Interviewer: What surface does this minibinder cover on its target, a DUF488 domain-containing protein from Paraburkholderia?

The target sequence is: MTKPAIDIQRVYEPLPENGHHCYLVDRLWPRGLSKEKLANVEWLKEVAPSTELRQWFHKDPEQWTEFRKRYLAELNANPDAWRPLAEAAGNGHITLLYSSHDTERNHAIVLRDYLAKHVKHN

The 84-residue starting binder is: GPGSPAGQLRALRAYKVDVEVDADLRMEKLQDDHAARMAALSSGLKKRRLERDYQRKRRRMIRNIQRFERRVDRERRRLERLLQ

Here is the predicted structure of the unmutated complex.
């Protein structure tokens, strides 16, 4: 049984060159990056936390546990936003790209873990 | 107290967050408005002109917030030195 290979990395780091499917999962386009630099990256802004949740967490980032709970609830309420990612992860290795400076407490971590639980094993 | 370097650091942090949240909201609106305008146009020339104007405004907004963040960072370091 093959487990899904879902990586996360900052969009500002060198992108994988080995045929990984890369998905930008931020609602806003990353500062300082051109469309040409991310030409092969699929932008899936609808899977990102809502504008309201993102702004709430920005004001109080110490509330990580509550952010995680609320983002999971948003994902549960909108499977159309993430289903293409789950399908892609079931078919091969994908990489989720994010712009946050905090590599330990960001939405991409939550999304990766969520997708791993929703990819069907064959 | 609020006039102390520690109080000033707390006020600076809160001010930075407020400015960054406002800038983020305005950038999101700019992006969404641009996408809607592009979707409504059929002319390639008009689309290219709209894209150029959008990118110019976006770059200006990014430069403005980066300049602000640098000013805040300099003041933060000054206040931190006063606490040493």
């Amino acid at each position: 049984m093959t487990k899904p290979a879902i990586d996360i990395q900052r969009v500002y780091e060198p992108l994988p060159e080995n045929g990984h499917h890369c998905y930008l999962v931020d609602r806003l386009w990353p500062r300082g990056l051109s469309k040409e630099k991310l030409a092969n990256v699929e932008w899936l802004k609808e899977v990102a936390p809502s504008t309201e949740l993102r702004q709430w967490f920005h004001k109080d980032p110490e509330q990580w546990t509550e952010f995680r709970k609320r983002y999971l609830a948003e994902l549960n309420a909108n499977p159309d936003a993430w289903r293409p990612l789950a399908e892609a992860a079931g078919n091969g290795h994908i990489t989720l790209l994010y712009s946050s400076h905090d590599t330990e407490r960001n939405h991409a971590i939550v999304l990766r873990d969520y997708l791993a639980k929703h990819v069907k094993h064959n | 107290g609020p006039g102390s370097p520690a109080g000033q650091l707390r006020a600076l942090r809160a001010y930075k967050v407020d400015v960054e949240v406002d800038a983020d909201l305005r950038m999101e609106k700019l992006q969404d408005d641009h996408a809607a305008r592009m979707a409504a146009l059929s002319s390639g020339l008009k689309k290219r002109r709209l894209e150029r104007d959008y990118q110019r405004k976006r770059r200006r907004m990014i430069r403005n917030i980066q300049r602000f963040e640098r000013r805040v960072d300099r003041e933060r370091r000054r206040l931190e030195r006063l606490l040493q």

Designer: Its two helices cover a patch of helix and loop rich in arginine and lysine. Every structure here is modeled, so every effect on binding is a prediction, not a measurement. Each mutant is compared with the template, meaning the best design so far.

Interviewer: What does D24M do in the binder's first helix?

Designer: Predicted affinity decreases. Asp24 forms a salt bridge with the target's Arg54, which neutral methionine cannot do. The mutant has no reliable modeled pose, so blaming the missing charge is an inference.

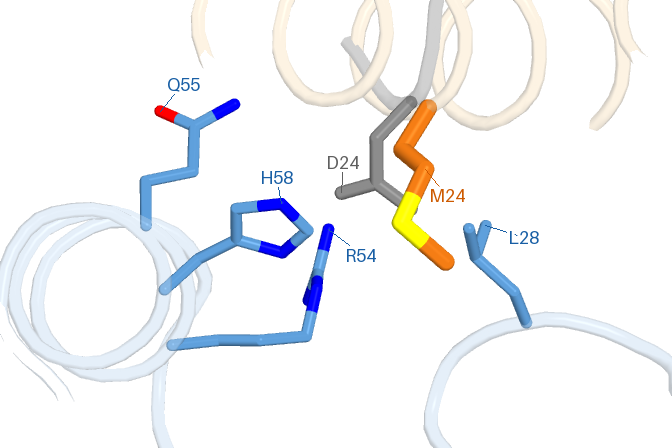
D24M overlaid on the template's pose near target Leu28, Arg54, Gln55 and His58, with the old side chain gray, the new one orange and target residues blue. Throughout, dashed lines are the polar contacts of just the one model drawn; only those that persist from model to model count as bonds in the text.

Interviewer: And V21H, a turn away?

Designer: It is predicted to bind worse. Val21 rests against the target's Gln55, His58 and Lys59. Histidine is larger and more polar and may fit poorly there, though this mutant's placement is uncertain.

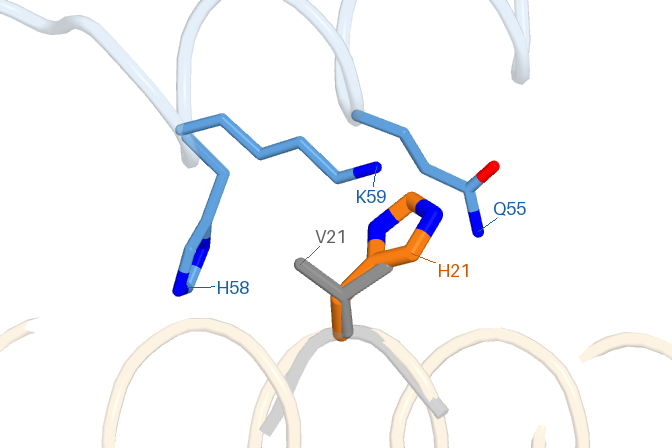
V21H overlaid on the template's pose, with target Gln55, His58 and Lys59.

Interviewer: What about E69Y, in the second helix?

Designer: Predicted binding is reduced. Glu69 pairs with the target's Arg31, in a loop. Tyrosine gives up that charge attraction, which may be why no convincing complex emerges.

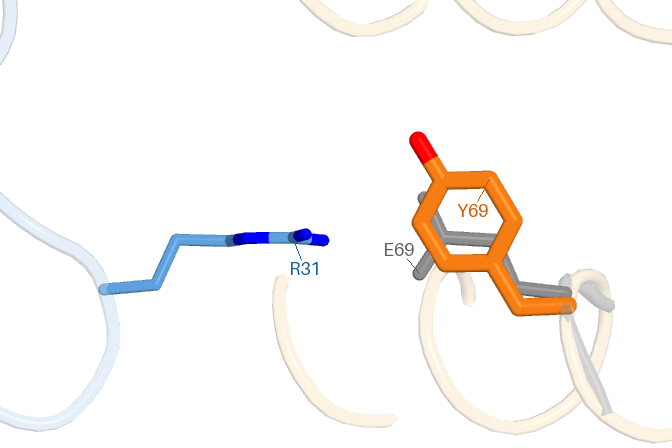
E69Y overlaid on the template's pose, with target Arg31.

Interviewer: How does R58E fare on that helix?

Designer: It is inferior by the score. The binder's Arg58 donates hydrogen bonds to the backbone of target Trp29 and Pro30. Glutamate cannot donate them, and the pose becomes doubtful. Even this basic surface apparently needs a donor here.

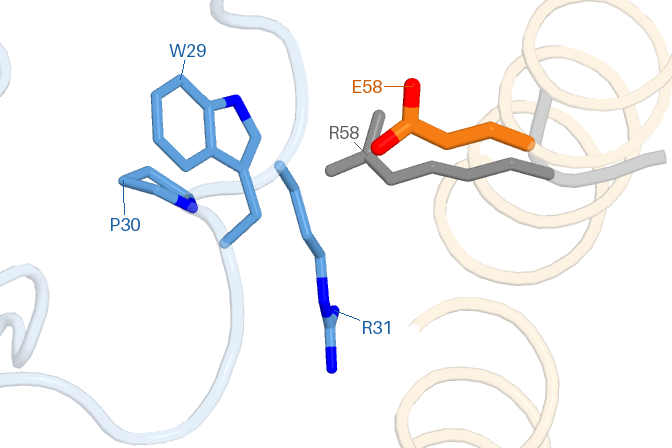
R58E, with target Trp29, Pro30 and Arg31.

Interviewer: Back on the first helix, what follows from L25Q?

Designer: This mutant is predicted to bind worse. Leu25 only grazes the target's Thr51 and Gln55, and the glutamine version cannot be placed reliably, so the contacts explain little.

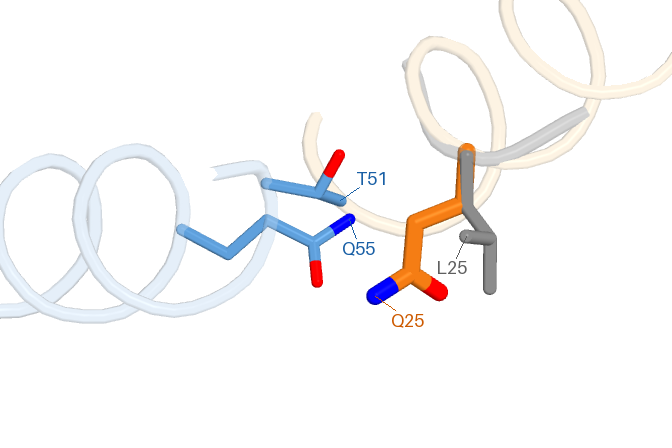
L25Q overlaid on the template's pose, with target Thr51 and Gln55.

Interviewer: And Q31S, farther along?

Designer: Predicted affinity decreases. Gln31 lies against the target's Leu28 and Trp43 and hydrogen-bonds to the backbone of its Trp29. Serine is probably too short to do the same, although there is no dependable pose to show it.

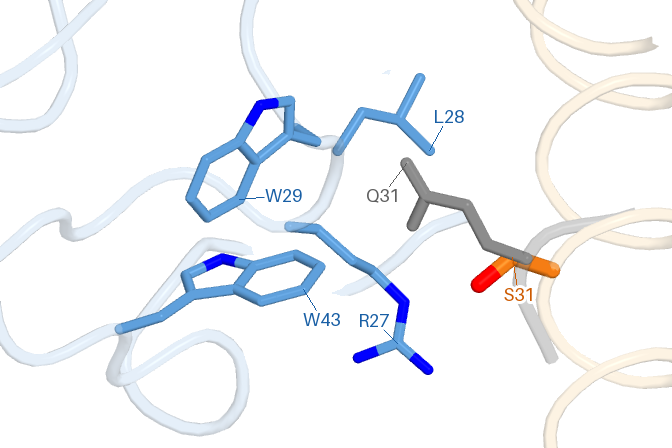
Q31S overlaid on the template's pose, with target Arg27, Leu28, Trp29 and Trp43.

Interviewer: What does E51Q do in the second helix?

Designer: Predicted binding is reduced. Glu51 makes only marginal contact with the target's Lys35, yet with glutamine the docking is uncertain. The replacement keeps the size and removes the charge, so longer-range attraction may matter.

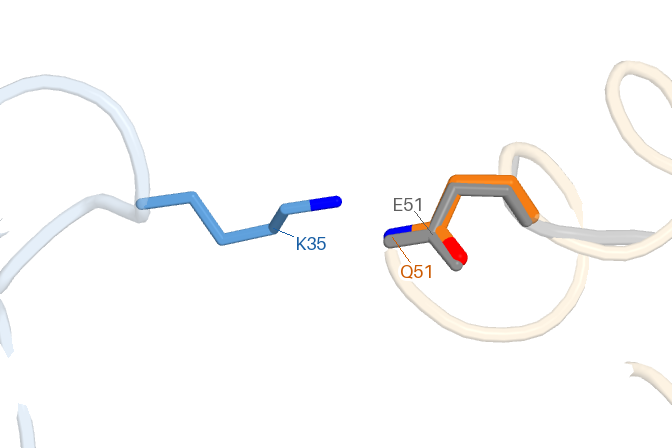
E51Q overlaid on the template's pose, with target Lys35.

Interviewer: How about Q31D?

Designer: It is inferior by the score and yields no trustworthy pose. Aspartate is shorter than glutamine and lacks its amide donor, so it probably loses the bond to the target's Trp29 backbone. The starting design remains the template.

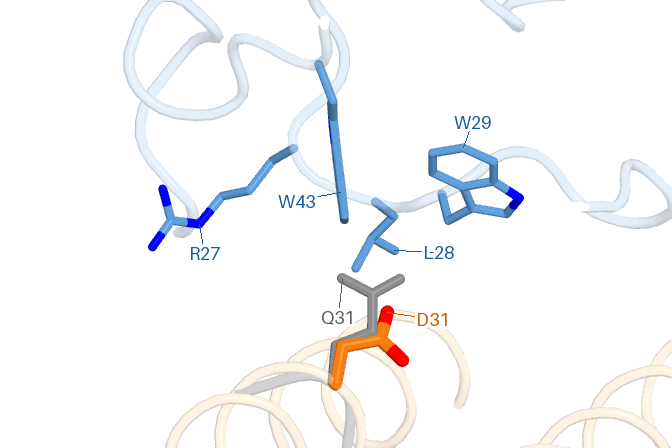
Q31D overlaid on the template's pose, with target Arg27, Leu28, Trp29 and Trp43.

Interviewer: What happens with V17A, in the first helix?

Designer: It is predicted to bind far better and becomes the template. Alanine sits against the target's Lys59 as valine does, and the binder's neighboring Asp18 gains a salt bridge to that lysine. The smaller side chain plausibly makes room for the charges to meet.

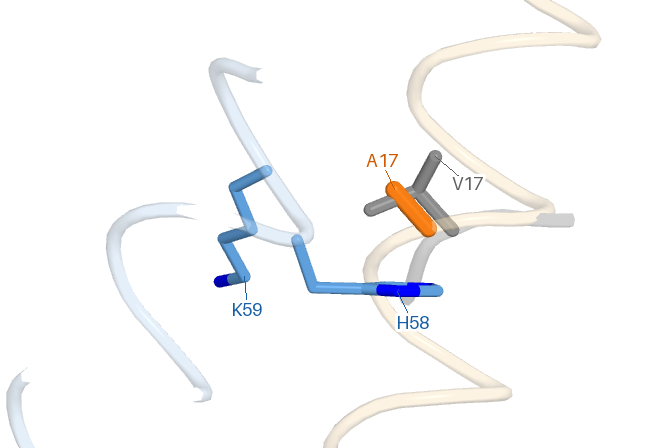
V17A, with target His58 and Lys59.

Interviewer: And Q31R on this template?

Designer: Predicted affinity decreases sharply. Here Gln31 hydrogen-bonds to the backbone of both target Arg27 and Trp29 while nestling against Leu28 and Trp43. With arginine, the binder has no credible placement. A long, positive side chain may suit neither the space nor the basic surroundings.

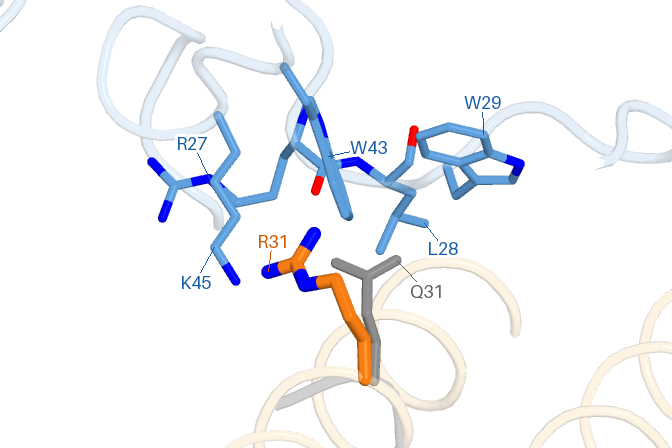
Q31R overlaid on the template's pose, with target Arg27, Leu28, Trp29, Trp43 and Lys45.

Interviewer: What about L50A, in the second helix?

Designer: Predicted binding is essentially unchanged. Neither leucine nor alanine keeps a lasting contact with the target, which fits that result. The template retains Leu50.

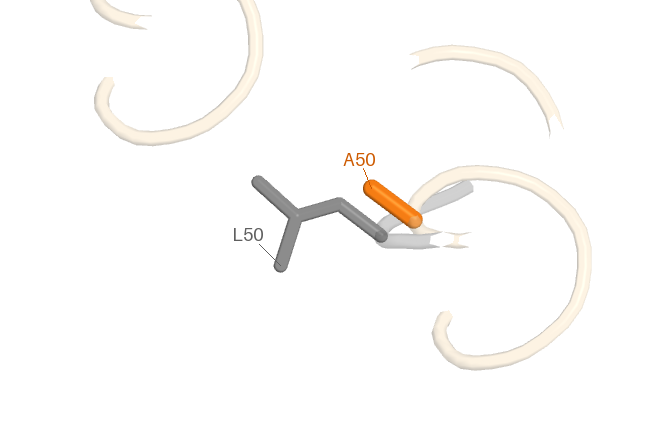
L50A, with no target residue close enough to draw.

Interviewer: How does D33G fare in the first helix?

Designer: Predicted binding is improved, and the replacement carries forward. Neither residue consistently touches the target, and the binder's Leu25 loses its packing against target Gln55. Those contacts do not explain the gain, and glycine usually destabilizes a helix, so this offers no general rule.

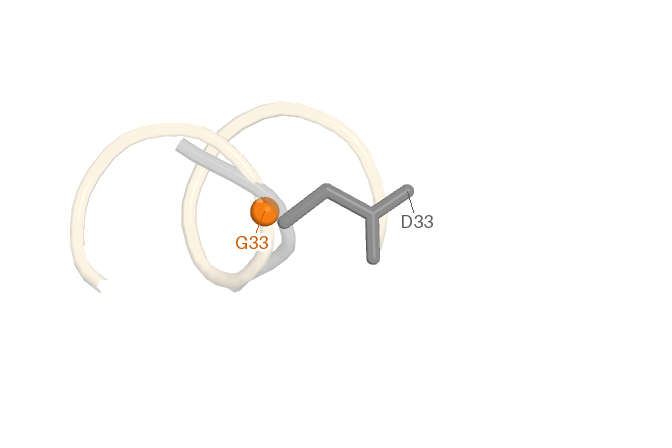
D33G, with no target residue close enough to draw.

Interviewer: What does E51I do?

Designer: The mutant is predicted to bind worse, so Glu51 stays. Glutamate's glancing contact with target Lys35 gives way to no stable contact at all. Isoleucine and glutamine both remove a negative charge, a possible common cause.

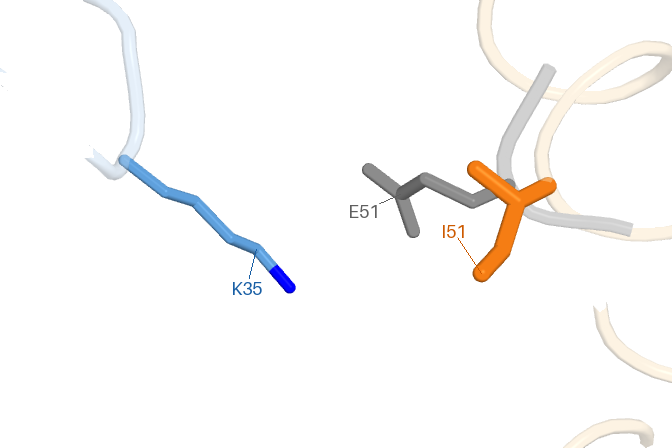
E51I, with target Lys35.

Interviewer: And Q66T, in the second helix?

Designer: It is superior by the score, and Thr66 joins the template. Glutamine and threonine each just brush the target's Arg31, so the contacts leave the reason open.

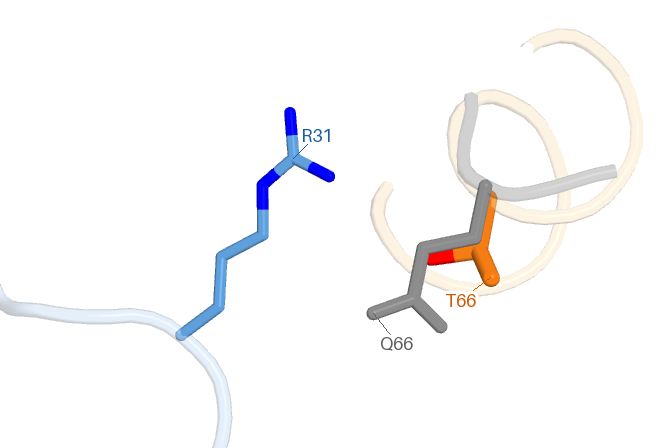
Q66T, with target Arg31.

Interviewer: What comes of V21I?

Designer: Predicted affinity decreases, so Val21 stays. Isoleucine still meets the target's Gln55, His58 and Lys59. Elsewhere, binder Leu25 regains its packing against Gln55, while binder Ala17 loses contact with Lys59. As with histidine, extra bulk may disturb how the helix sits.

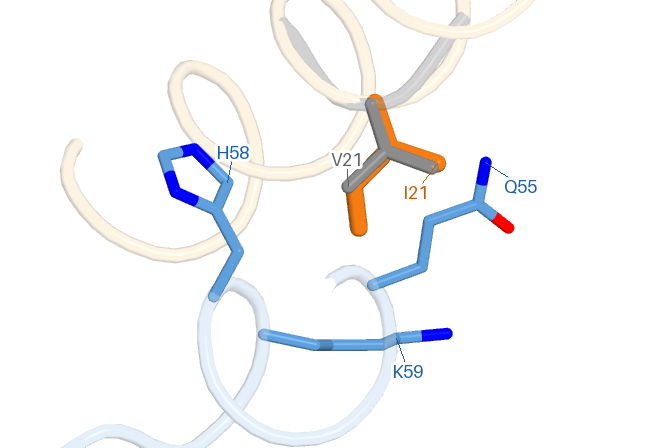
V21I, with target Gln55, His58 and Lys59.

Interviewer: And L25D?

Designer: It is predicted to bind better and is kept. Aspartate, like leucine, only skims the target's Gln55, but the binder's Asp24 gains a hydrogen bond to that residue. Glutamine here is inferior on an earlier template, so polarity alone seems insufficient. Negative charge near a basic surface may help, though the templates differ too.

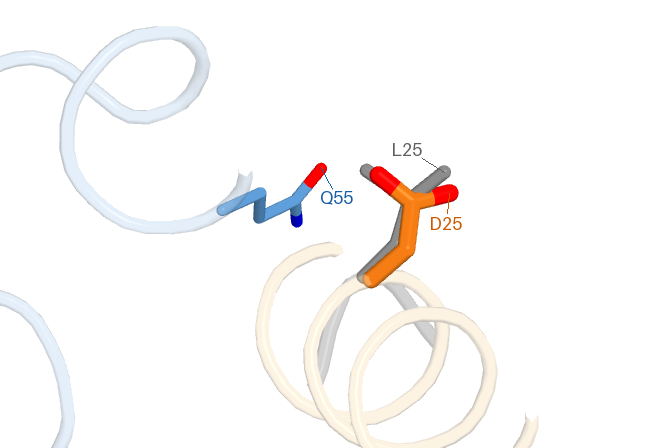
L25D, with target Gln55.

Interviewer: Which design ranks highest overall?

Designer: The one combining V17A, L25D, D33G and Q66T. It is predicted to bind far better than the start, and its interface is modeled with confidence.

Its sequence is: GPGSPAGQLRALRAYKADVEVDADDRMEKLQDGHAARMAALSSGLKKRRLERDYQRKRRRMIRNITRFERRVDRERRRLERLLQ

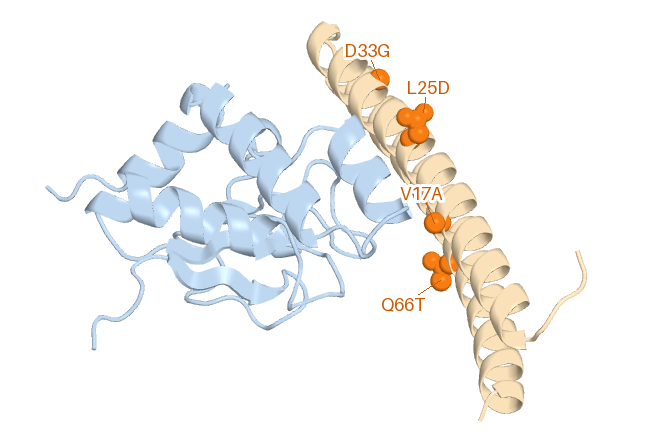
The whole final complex, with the target pale blue, the binder pale orange and side chains that differ from the start as orange spheres.

Interviewer: So what does this target want from a binder?

Designer: The predictions favor acidic side chains facing its basic ones. Binder Asp18 pairs with target Lys59, Asp24 with Arg54, Glu28 with Arg27 and Arg54, Asp32 with Arg27, and Glu69 with Arg31. The roles of Asp18, Glu28 and Asp32 rest on modeled contacts alone. Acids are also favored at the interface's edge, at binder positions 25 and 51.

The target's loop backbone calls for hydrogen-bond donors of suitable reach, supplied by binder Gln31 and Arg58. Against the target's helix, compact nonpolar residues do best: alanine at 17 and valine at 21. Binder Met27 and Ile62 add packing against target Leu28 and Arg31 respectively, while Gly33 and Thr66 are favored for unclear reasons.

The predictions argue against enlarging binder Val21, removing the charge at 24, 51 or 69, reversing it at 58, or exchanging Gln31 for a shorter or charged side chain.